The target was the transcriptional activator HlyU, or possibly one domain of it. The site ran along an exposed β-strand, taking in neighbouring strands, loops and the face of a helix. Structures and binding effects alike were computed, not measured.

Target sequence: MALGKLFGRLFGSSSSGTDKAPSPPDRSQAVEYKGFTIIPAPRPHGSQYLTAALIEKELAGETRTHDLIRADTHASADDAKAFAIQKARQVIDEQGDRLFSAG

Starting binder, 82 residues: QSLHNLKVVEFKMKITEKQLEEFLDFAVKKQKILEKRGGGKIEIDLDQNGNAKVRFYYDPEDEIFEEIYEEMEEFIEERILQ

Predicted complex (target, then binder):
């Protein structure tokens, strides 16, 4: 069981499941880019969605992860996913493996 | 002629998912104000250990930035670092 997703999240494992819980990122929509895996993960916010993505890469036998969130909102999840992939590509172009560094 | 003059300030904190959701509600509201004033944005990035970096891009000649900066600093102090 992988715990490298959005930190601290346990999907559907809470004893109270009456409220909407965060869904795991949909890996079927993952995009490969320069050795990174970009998993769009738009975040619901009211009736809209925030641009968000999980960025992963295997380094030294470990999967490293980075969560990218932007405060812009979109009316559709499909738009938010498209923007998330675009932003993730930009960050990967700018930082490369430094994306996983503390600073 | 380049017209970009945004500056950036960065906040670092350990953040829970609940605190992140609350901060995002604040950030979305402020982002809409910044967009109406011709620029500025709020970015959040989390590392694999749950440490967050919040970057606030702003126009130093616009006095709204001081108001948003003070509100953000207070939010982080009272609701995240508490």
């Amino acid at each position: 069981m992988a715990l490298g997703k959005l930190f601290g999240r346990l999907f559907g494992s809470s004893s109270s499941g009456t409220d909407k819980a965060p869904s795991p990122p949909d890996r079927s929509q993952a995009v490969e880019y320069k050795g990174f895996t970009i998993i769009p993960a738009p975040r619901p916010h009211g009736s809209q969605y925030l641009t968000a993505a999980l960025i992963e890469k295997e380094l030294a036998g470990e999967t490293r992860t980075h969560d990218l969130i932007r405060a812009d909102t979109h009316a559709s999840a499909d738009d938010a996913k498209a923007f998330a992939i675009q932003k993730a590509r930009q960050v990967i172009d700018e930082q490369g493996d430094r994306l996983f560094s503390a600073g | 002629q380049s017209l970009h003059n945004l500056k950036v300030v960065e906040f670092k904190m350990k953040i829970t998912e609940k605190q992140l959701e609350e901060f995002l509600d604040f950030a979305v509201k402020k982002q809409k104000i910044l967009e109406k004033r011709g620029g500025g944005k709020i970015e959040i990035d989390l590392d694999q250990n749950g440490n967050a970096k919040v970057r606030f891009y702003y126009d130093p000649e616009d006095e709204i930035f001081e108001e948003i900066y003070e509100e953000m600093e207070e939010f982080i102090e009272e609701r995240i670092l508490q």

The binder's second strand paired through its backbone with target Asp67, Ile69 and Ala71, while its first helix lay across target Arg43, His45 and Leu50. Every swap was made in the binder and judged against the baseline, the best design so far, initially this one.

The first mutant, Glu17→Ile, Asp45→His and Gln48→Trp, was predicted to weaken binding greatly. It yielded no reliable model of the complex. Binder Glu17 and Asp45 had formed salt bridges with target Arg43 and Arg70, so removing both acids may have contributed.

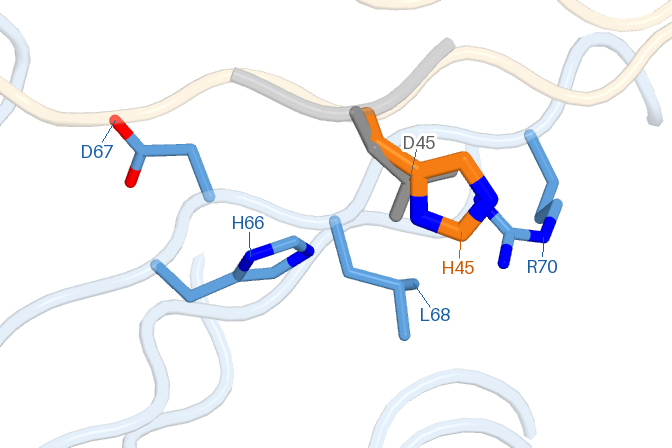
Asp45→His laid onto the earlier pose, with the old side chain gray, the new one orange, and target His66, Asp67, Leu68 and Arg70 blue. These views use one predicted model apiece and draw its polar contacts as dashes; the text goes by what most predictions agree on, which may be fewer bonds.

Glu43→Lys left predicted binding essentially unchanged and was not kept. A salt bridge to target Arg70 became a pairing of like charges, although the side chains still packed together. That bridge was apparently dispensable here.

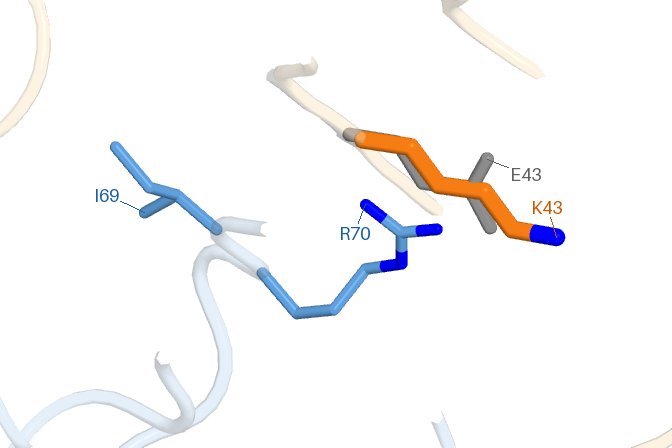
Glu43→Lys beside target Ile69 and Arg70.

With Ile15→Val, Glu17→Lys and Glu43→Arg, predicted affinity decreased sharply. Binder position 15 made no lasting contact, and position 43 again faced target Arg70 with a positive charge. Since lysine had been tolerated there, suspicion fell on the lost bridge from binder Glu17 to target Arg43, though binder Glu21 picked up that arginine.

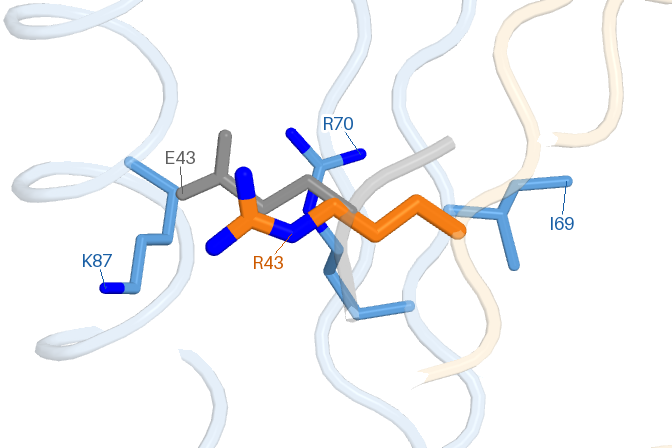
Glu43→Arg with target Ile69, Arg70 and Lys87.

Leu46→Lys was predicted to strengthen binding and became the baseline. Leucine had packed against target Asp67 and Ile69. Lysine kept the backbone hydrogen bond and packing with Asp67 and added a salt bridge, probably a better match for an exposed carboxylate. Binder Ile44 now packed against target Ile69.

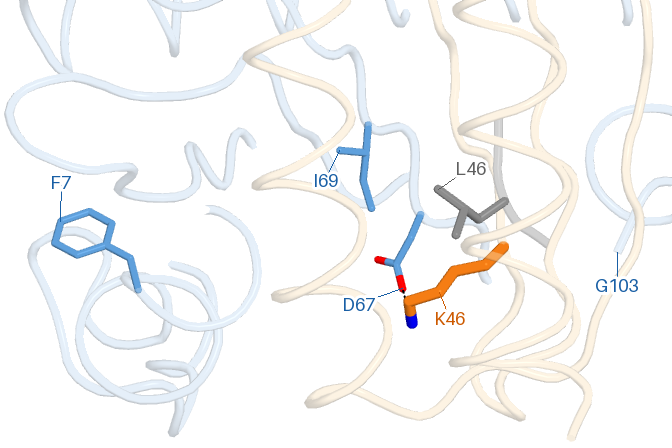
Leu46→Lys with target Asp67 and Ile69.

The mutant carrying Lys18→Arg, Glu43→Trp and Lys46→Gln was expected to be a weaker binder. Position 18 stayed off the interface. Tryptophan and glutamine still packed on target Arg70 and Asp67, respectively, but neither could form a salt bridge, which plausibly explained the decline.

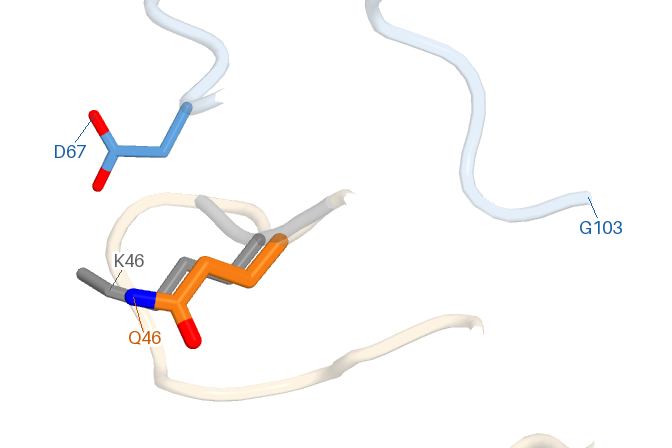
Lys46→Gln with target Asp67 and Gly103.

For Ala27→Ser, Gln31→Glu and Ile42→Met, the predicted effect was strongly negative. Serine, like alanine, only grazed target Ala71, while glutamate brought a like charge near target Asp72. Methionine lost the backbone hydrogen bond to target Ala71, suggesting that this end of the strand pairing had loosened.

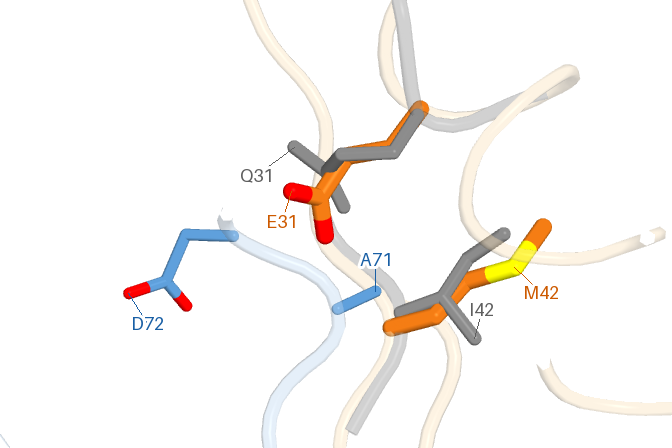
Gln31→Glu and Ile42→Met near target Ala71 and Asp72, with the old binder laid onto the new pose.

Predicted affinity increased with Gln31→Glu, Ile44→Val and Asp45→Leu, and this mutant became the baseline. Glutamate still packed on target Ala71. Valine kept the backbone pairing with target Ile69, though it lost the packing there and a hydrogen bond to target Arg70. Leucine gave up aspartate's polar contacts with target His66 and Arg70 to settle against target Leu68 and Val91. Covering that hydrophobic patch was a likely benefit, but no swap was tested alone.

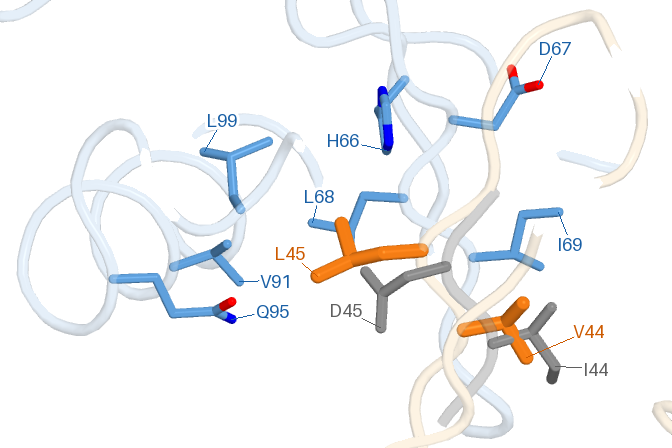
Asp45→Leu and Ile44→Val among target His66, Leu68, Ile69 and Val91.

Glu17→Gln, Leu24→Tyr and Ala27→Met gave much weaker predicted binding. Glutamine lost the bridge to target Arg43. Tyrosine kept leucine's partners and methionine reached target Arg70 and Ala71, but binder Leu20 and Val28 each lost a contact, as though the added bulk had shifted the helix.

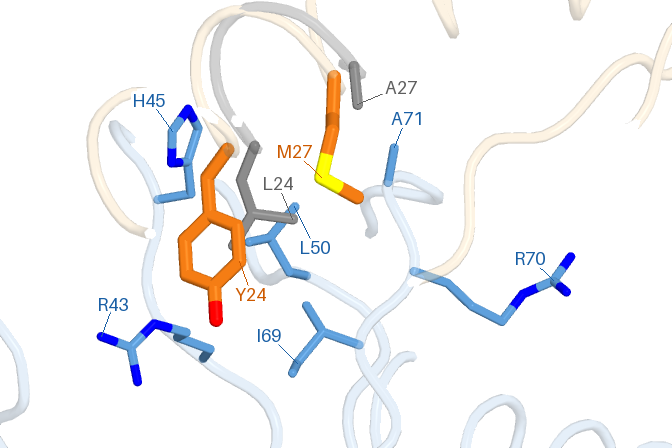
Leu24→Tyr and Ala27→Met against target Arg43, Leu50, Ile69, Arg70 and Ala71.

Together, Leu20→Asp, Ile42→Leu and Glu43→Tyr were predicted to weaken binding substantially. Aspartate traded packing on target Arg43 and Ile69 for a bridge to Arg43, and tyrosine left target Arg70 to hydrogen-bond with target Glu94 and Gln95. These gains apparently did not offset losing the backbone bond from binder position 42 to target Ala71 and the bridge from binder Lys46 to target Asp67.

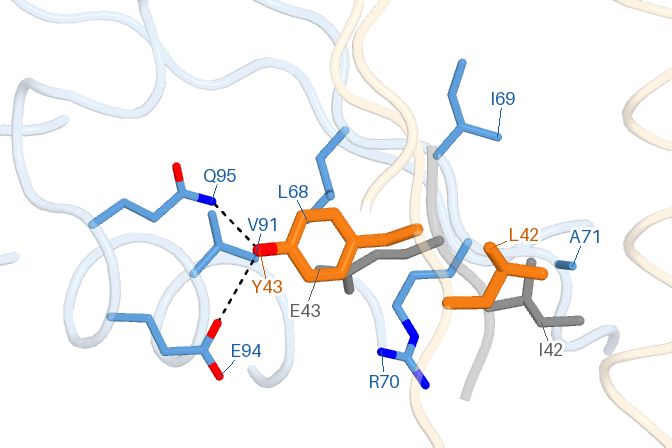
Glu43→Tyr and Ile42→Leu with target Leu68, Ala71, Val91, Glu94 and Gln95.

Asp47→Arg, Lys53→Asn and Arg55→Tyr made for a much weaker expected binder. Position 47 still packed on target His66, but the binder's third strand largely let go of the target helix. The shorter asparagine lost lysine's hydrogen bonds to target Gln95 and the Arg98 backbone, tyrosine scarcely reached Gln95, and binder Tyr57 lost its bond to target Glu94.

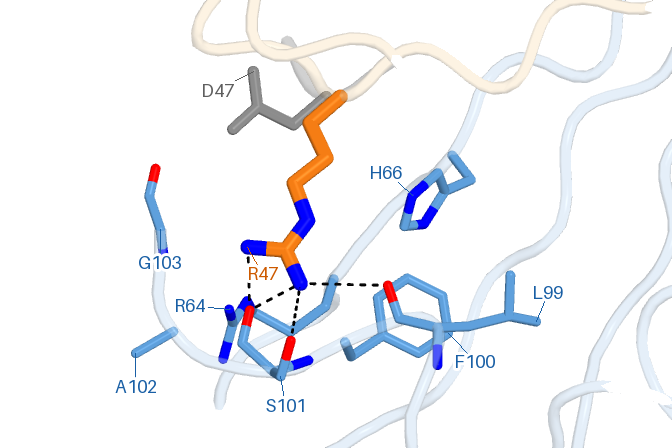
Asp47→Arg near target Arg64, His66 and Leu99.

The predicted effect of Phe11→Tyr was negative. Neither ring made steady contact with the target, and binder Lys12 even gained packing on target Ala102, so the contacts did not explain the result.

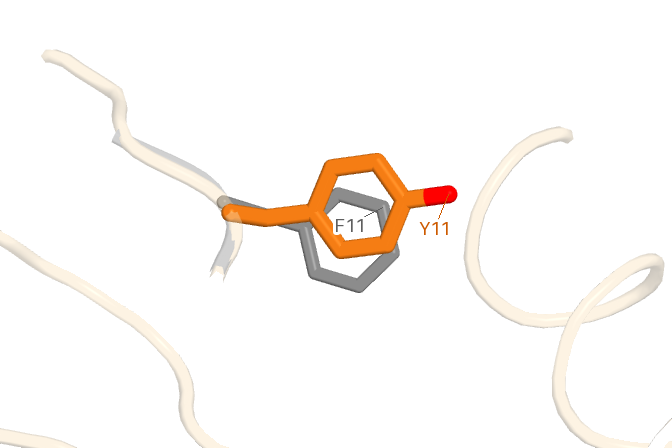
Phe11→Tyr, with no target residue close enough to draw.

Predicted binding was far weaker with Ile42→Val, Leu45→Trp and Lys46→Gln. Valine preserved the backbone bond to target Ala71, and tryptophan extended leucine's packing to target Gln95 and Leu99. However, glutamine offered target Asp67 a hydrogen bond in place of a salt bridge, and binder Tyr57 lost target Glu94, perhaps displaced by the large indole.

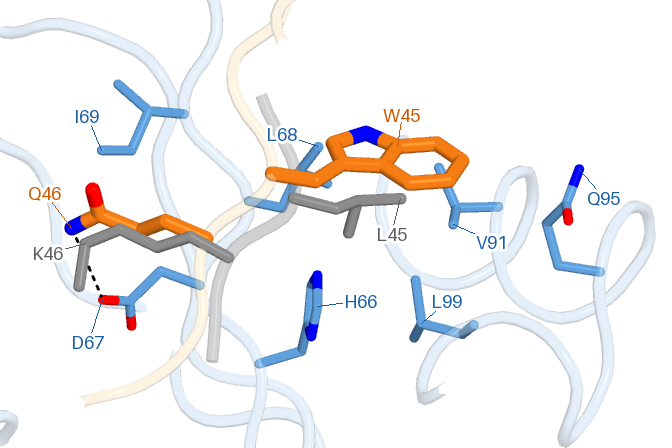
Leu45→Trp and Lys46→Gln with target Asp67, Leu68, Val91, Gln95 and Leu99.

Glu21→Asp, Lys41→Ser and Lys53→Arg were predicted to strengthen binding, and all passed into the baseline. Aspartate formed a salt bridge with target Arg43, which glutamate had only brushed, while serine lightly touched target Arg70. Arginine kept the hydrogen bond to target Gln95 and switched its backbone partner from target Arg98 to Leu99. The additional bridge may have helped, though the swaps were not separated.

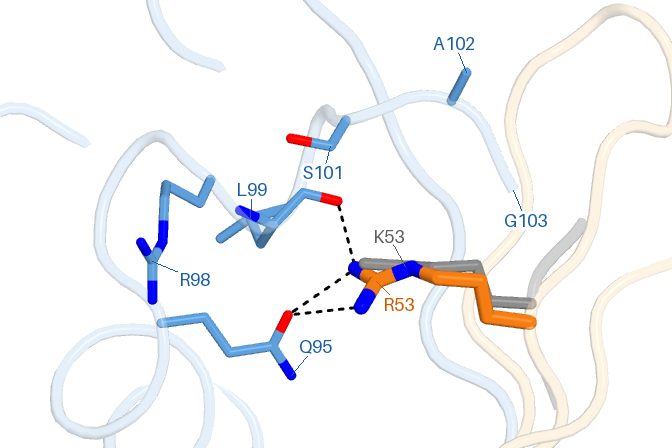
Lys53→Arg with target Gln95, Arg98 and Leu99.

Val28→Asp, Val44→Met and Lys46→Glu decreased predicted affinity steeply. Methionine maintained the strand pairing, but aspartate lost valine's packing on target His45, Ala71 and Thr73. Glutamate put a negative charge beside target Asp67, presumably turning attraction into repulsion.

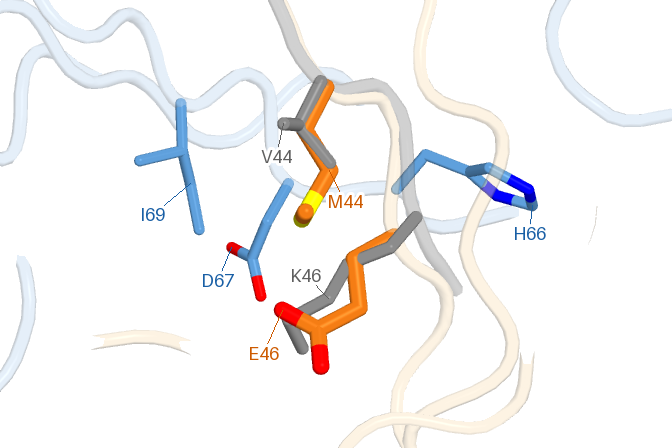
Lys46→Glu and Val44→Met with target His66, Asp67 and Ile69.

Combining Glu31→Phe, Val44→Tyr and Arg55→Thr had a large negative predicted effect. Phenylalanine removed the like charge near target Asp72, and tyrosine added packing on target Ile69. Yet threonine lost the salt bridge that arginine was by then making with target Glu94, and binder Tyr57 lost that partner too, again suggesting that the grip on the target helix mattered.

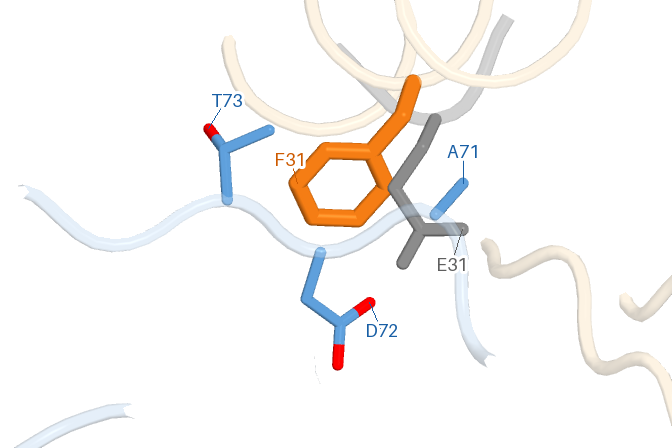
Glu31→Phe beside target Ala71, Asp72 and Thr73.

A mutant with Glu17→Arg, Ile42→Gln and Gln48→Arg was expected to be a weaker binder. Glutamine kept the backbone bond to target Ala71, and binder position 48 lost only a glancing contact. The clearest loss was the bridge from binder position 17 to target Arg43, which a second arginine could not supply.

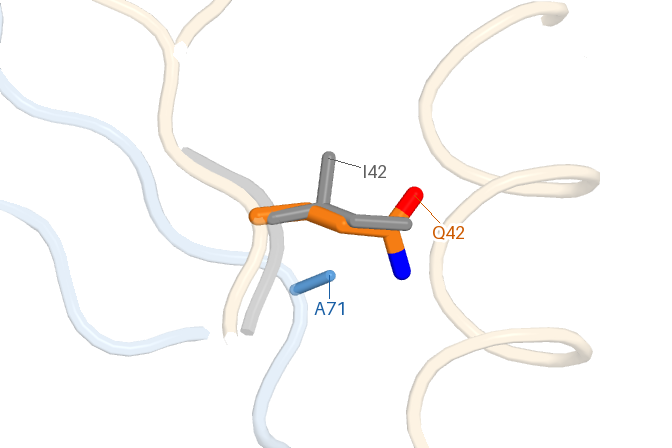
Ile42→Gln beside target Ala71.

Predicted affinity decreased with Lys12→Asp, Asp25→Tyr and Glu43→Trp. Aspartate lost lysine's faint contact with the target's C-terminus, and tyrosine gained packing on target His45. Tryptophan added target Val91 to its neighbours but gave up the bridge to target Arg70. As that bridge had seemed dispensable earlier, the cause remained unclear.

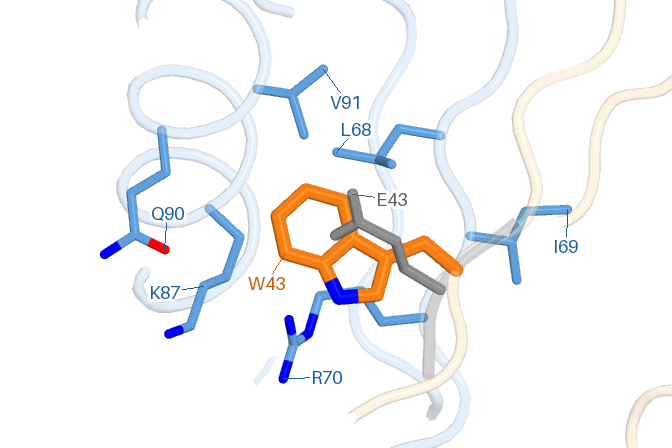
Glu43→Trp among target Leu68, Arg70 and Val91.

The best design overall carried Glu21→Asp, Gln31→Glu, Lys41→Ser, Ile44→Val, Asp45→Leu, Leu46→Lys and Lys53→Arg. Its interface was modelled with confidence, and its predicted binding was much stronger than that of the starting design.

Final sequence: QSLHNLKVVEFKMKITEKQLDEFLDFAVKKEKILEKRGGGSIEVLKDQNGNARVRFYYDPEDEIFEEIYEEMEEFIEERILQ

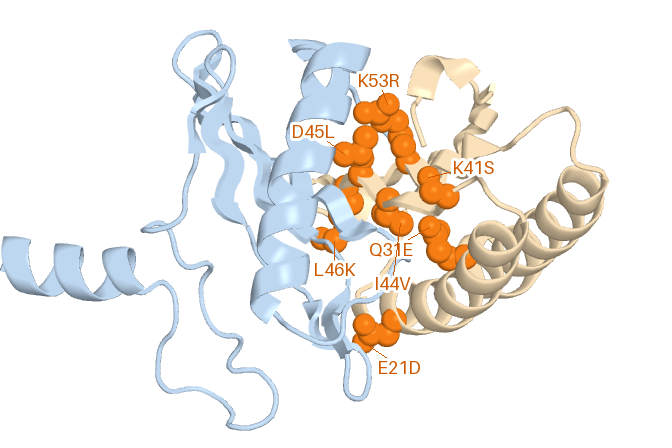
The final complex, with the target pale blue, the binder pale orange and side chains changed from the start as orange spheres.

The predictions favored a binder strand paired with target Ala71, Ile69 and Asp67 through positions 42, 44 and 46. That strand did best with isoleucine at 42, a compact valine at 44, leucine at 45 over target Leu68 and Val91, and lysine at 46 opposite target Asp67. On the binder's helix, they favored acids at 17 and 21 for target Arg43, with aliphatic residues at 20, 24 and 28 against the surface around target Arg43, His45, Leu50 and Ile69. Arginines at binder positions 53 and 55, together with Tyr57, held target Gln95, Leu99 and Glu94.

The models argued against removing the charge at binder positions 17 or 46, putting acids at 20 or 28, replacing the long basic side chains at 53 and 55 with neutral ones, and introducing aromatics at 24 or 43 to 45. Most of those swaps came in groups, so these cautions are inferences. The firmest single-swap evidence was the predicted gain from giving target Asp67 a lysine partner.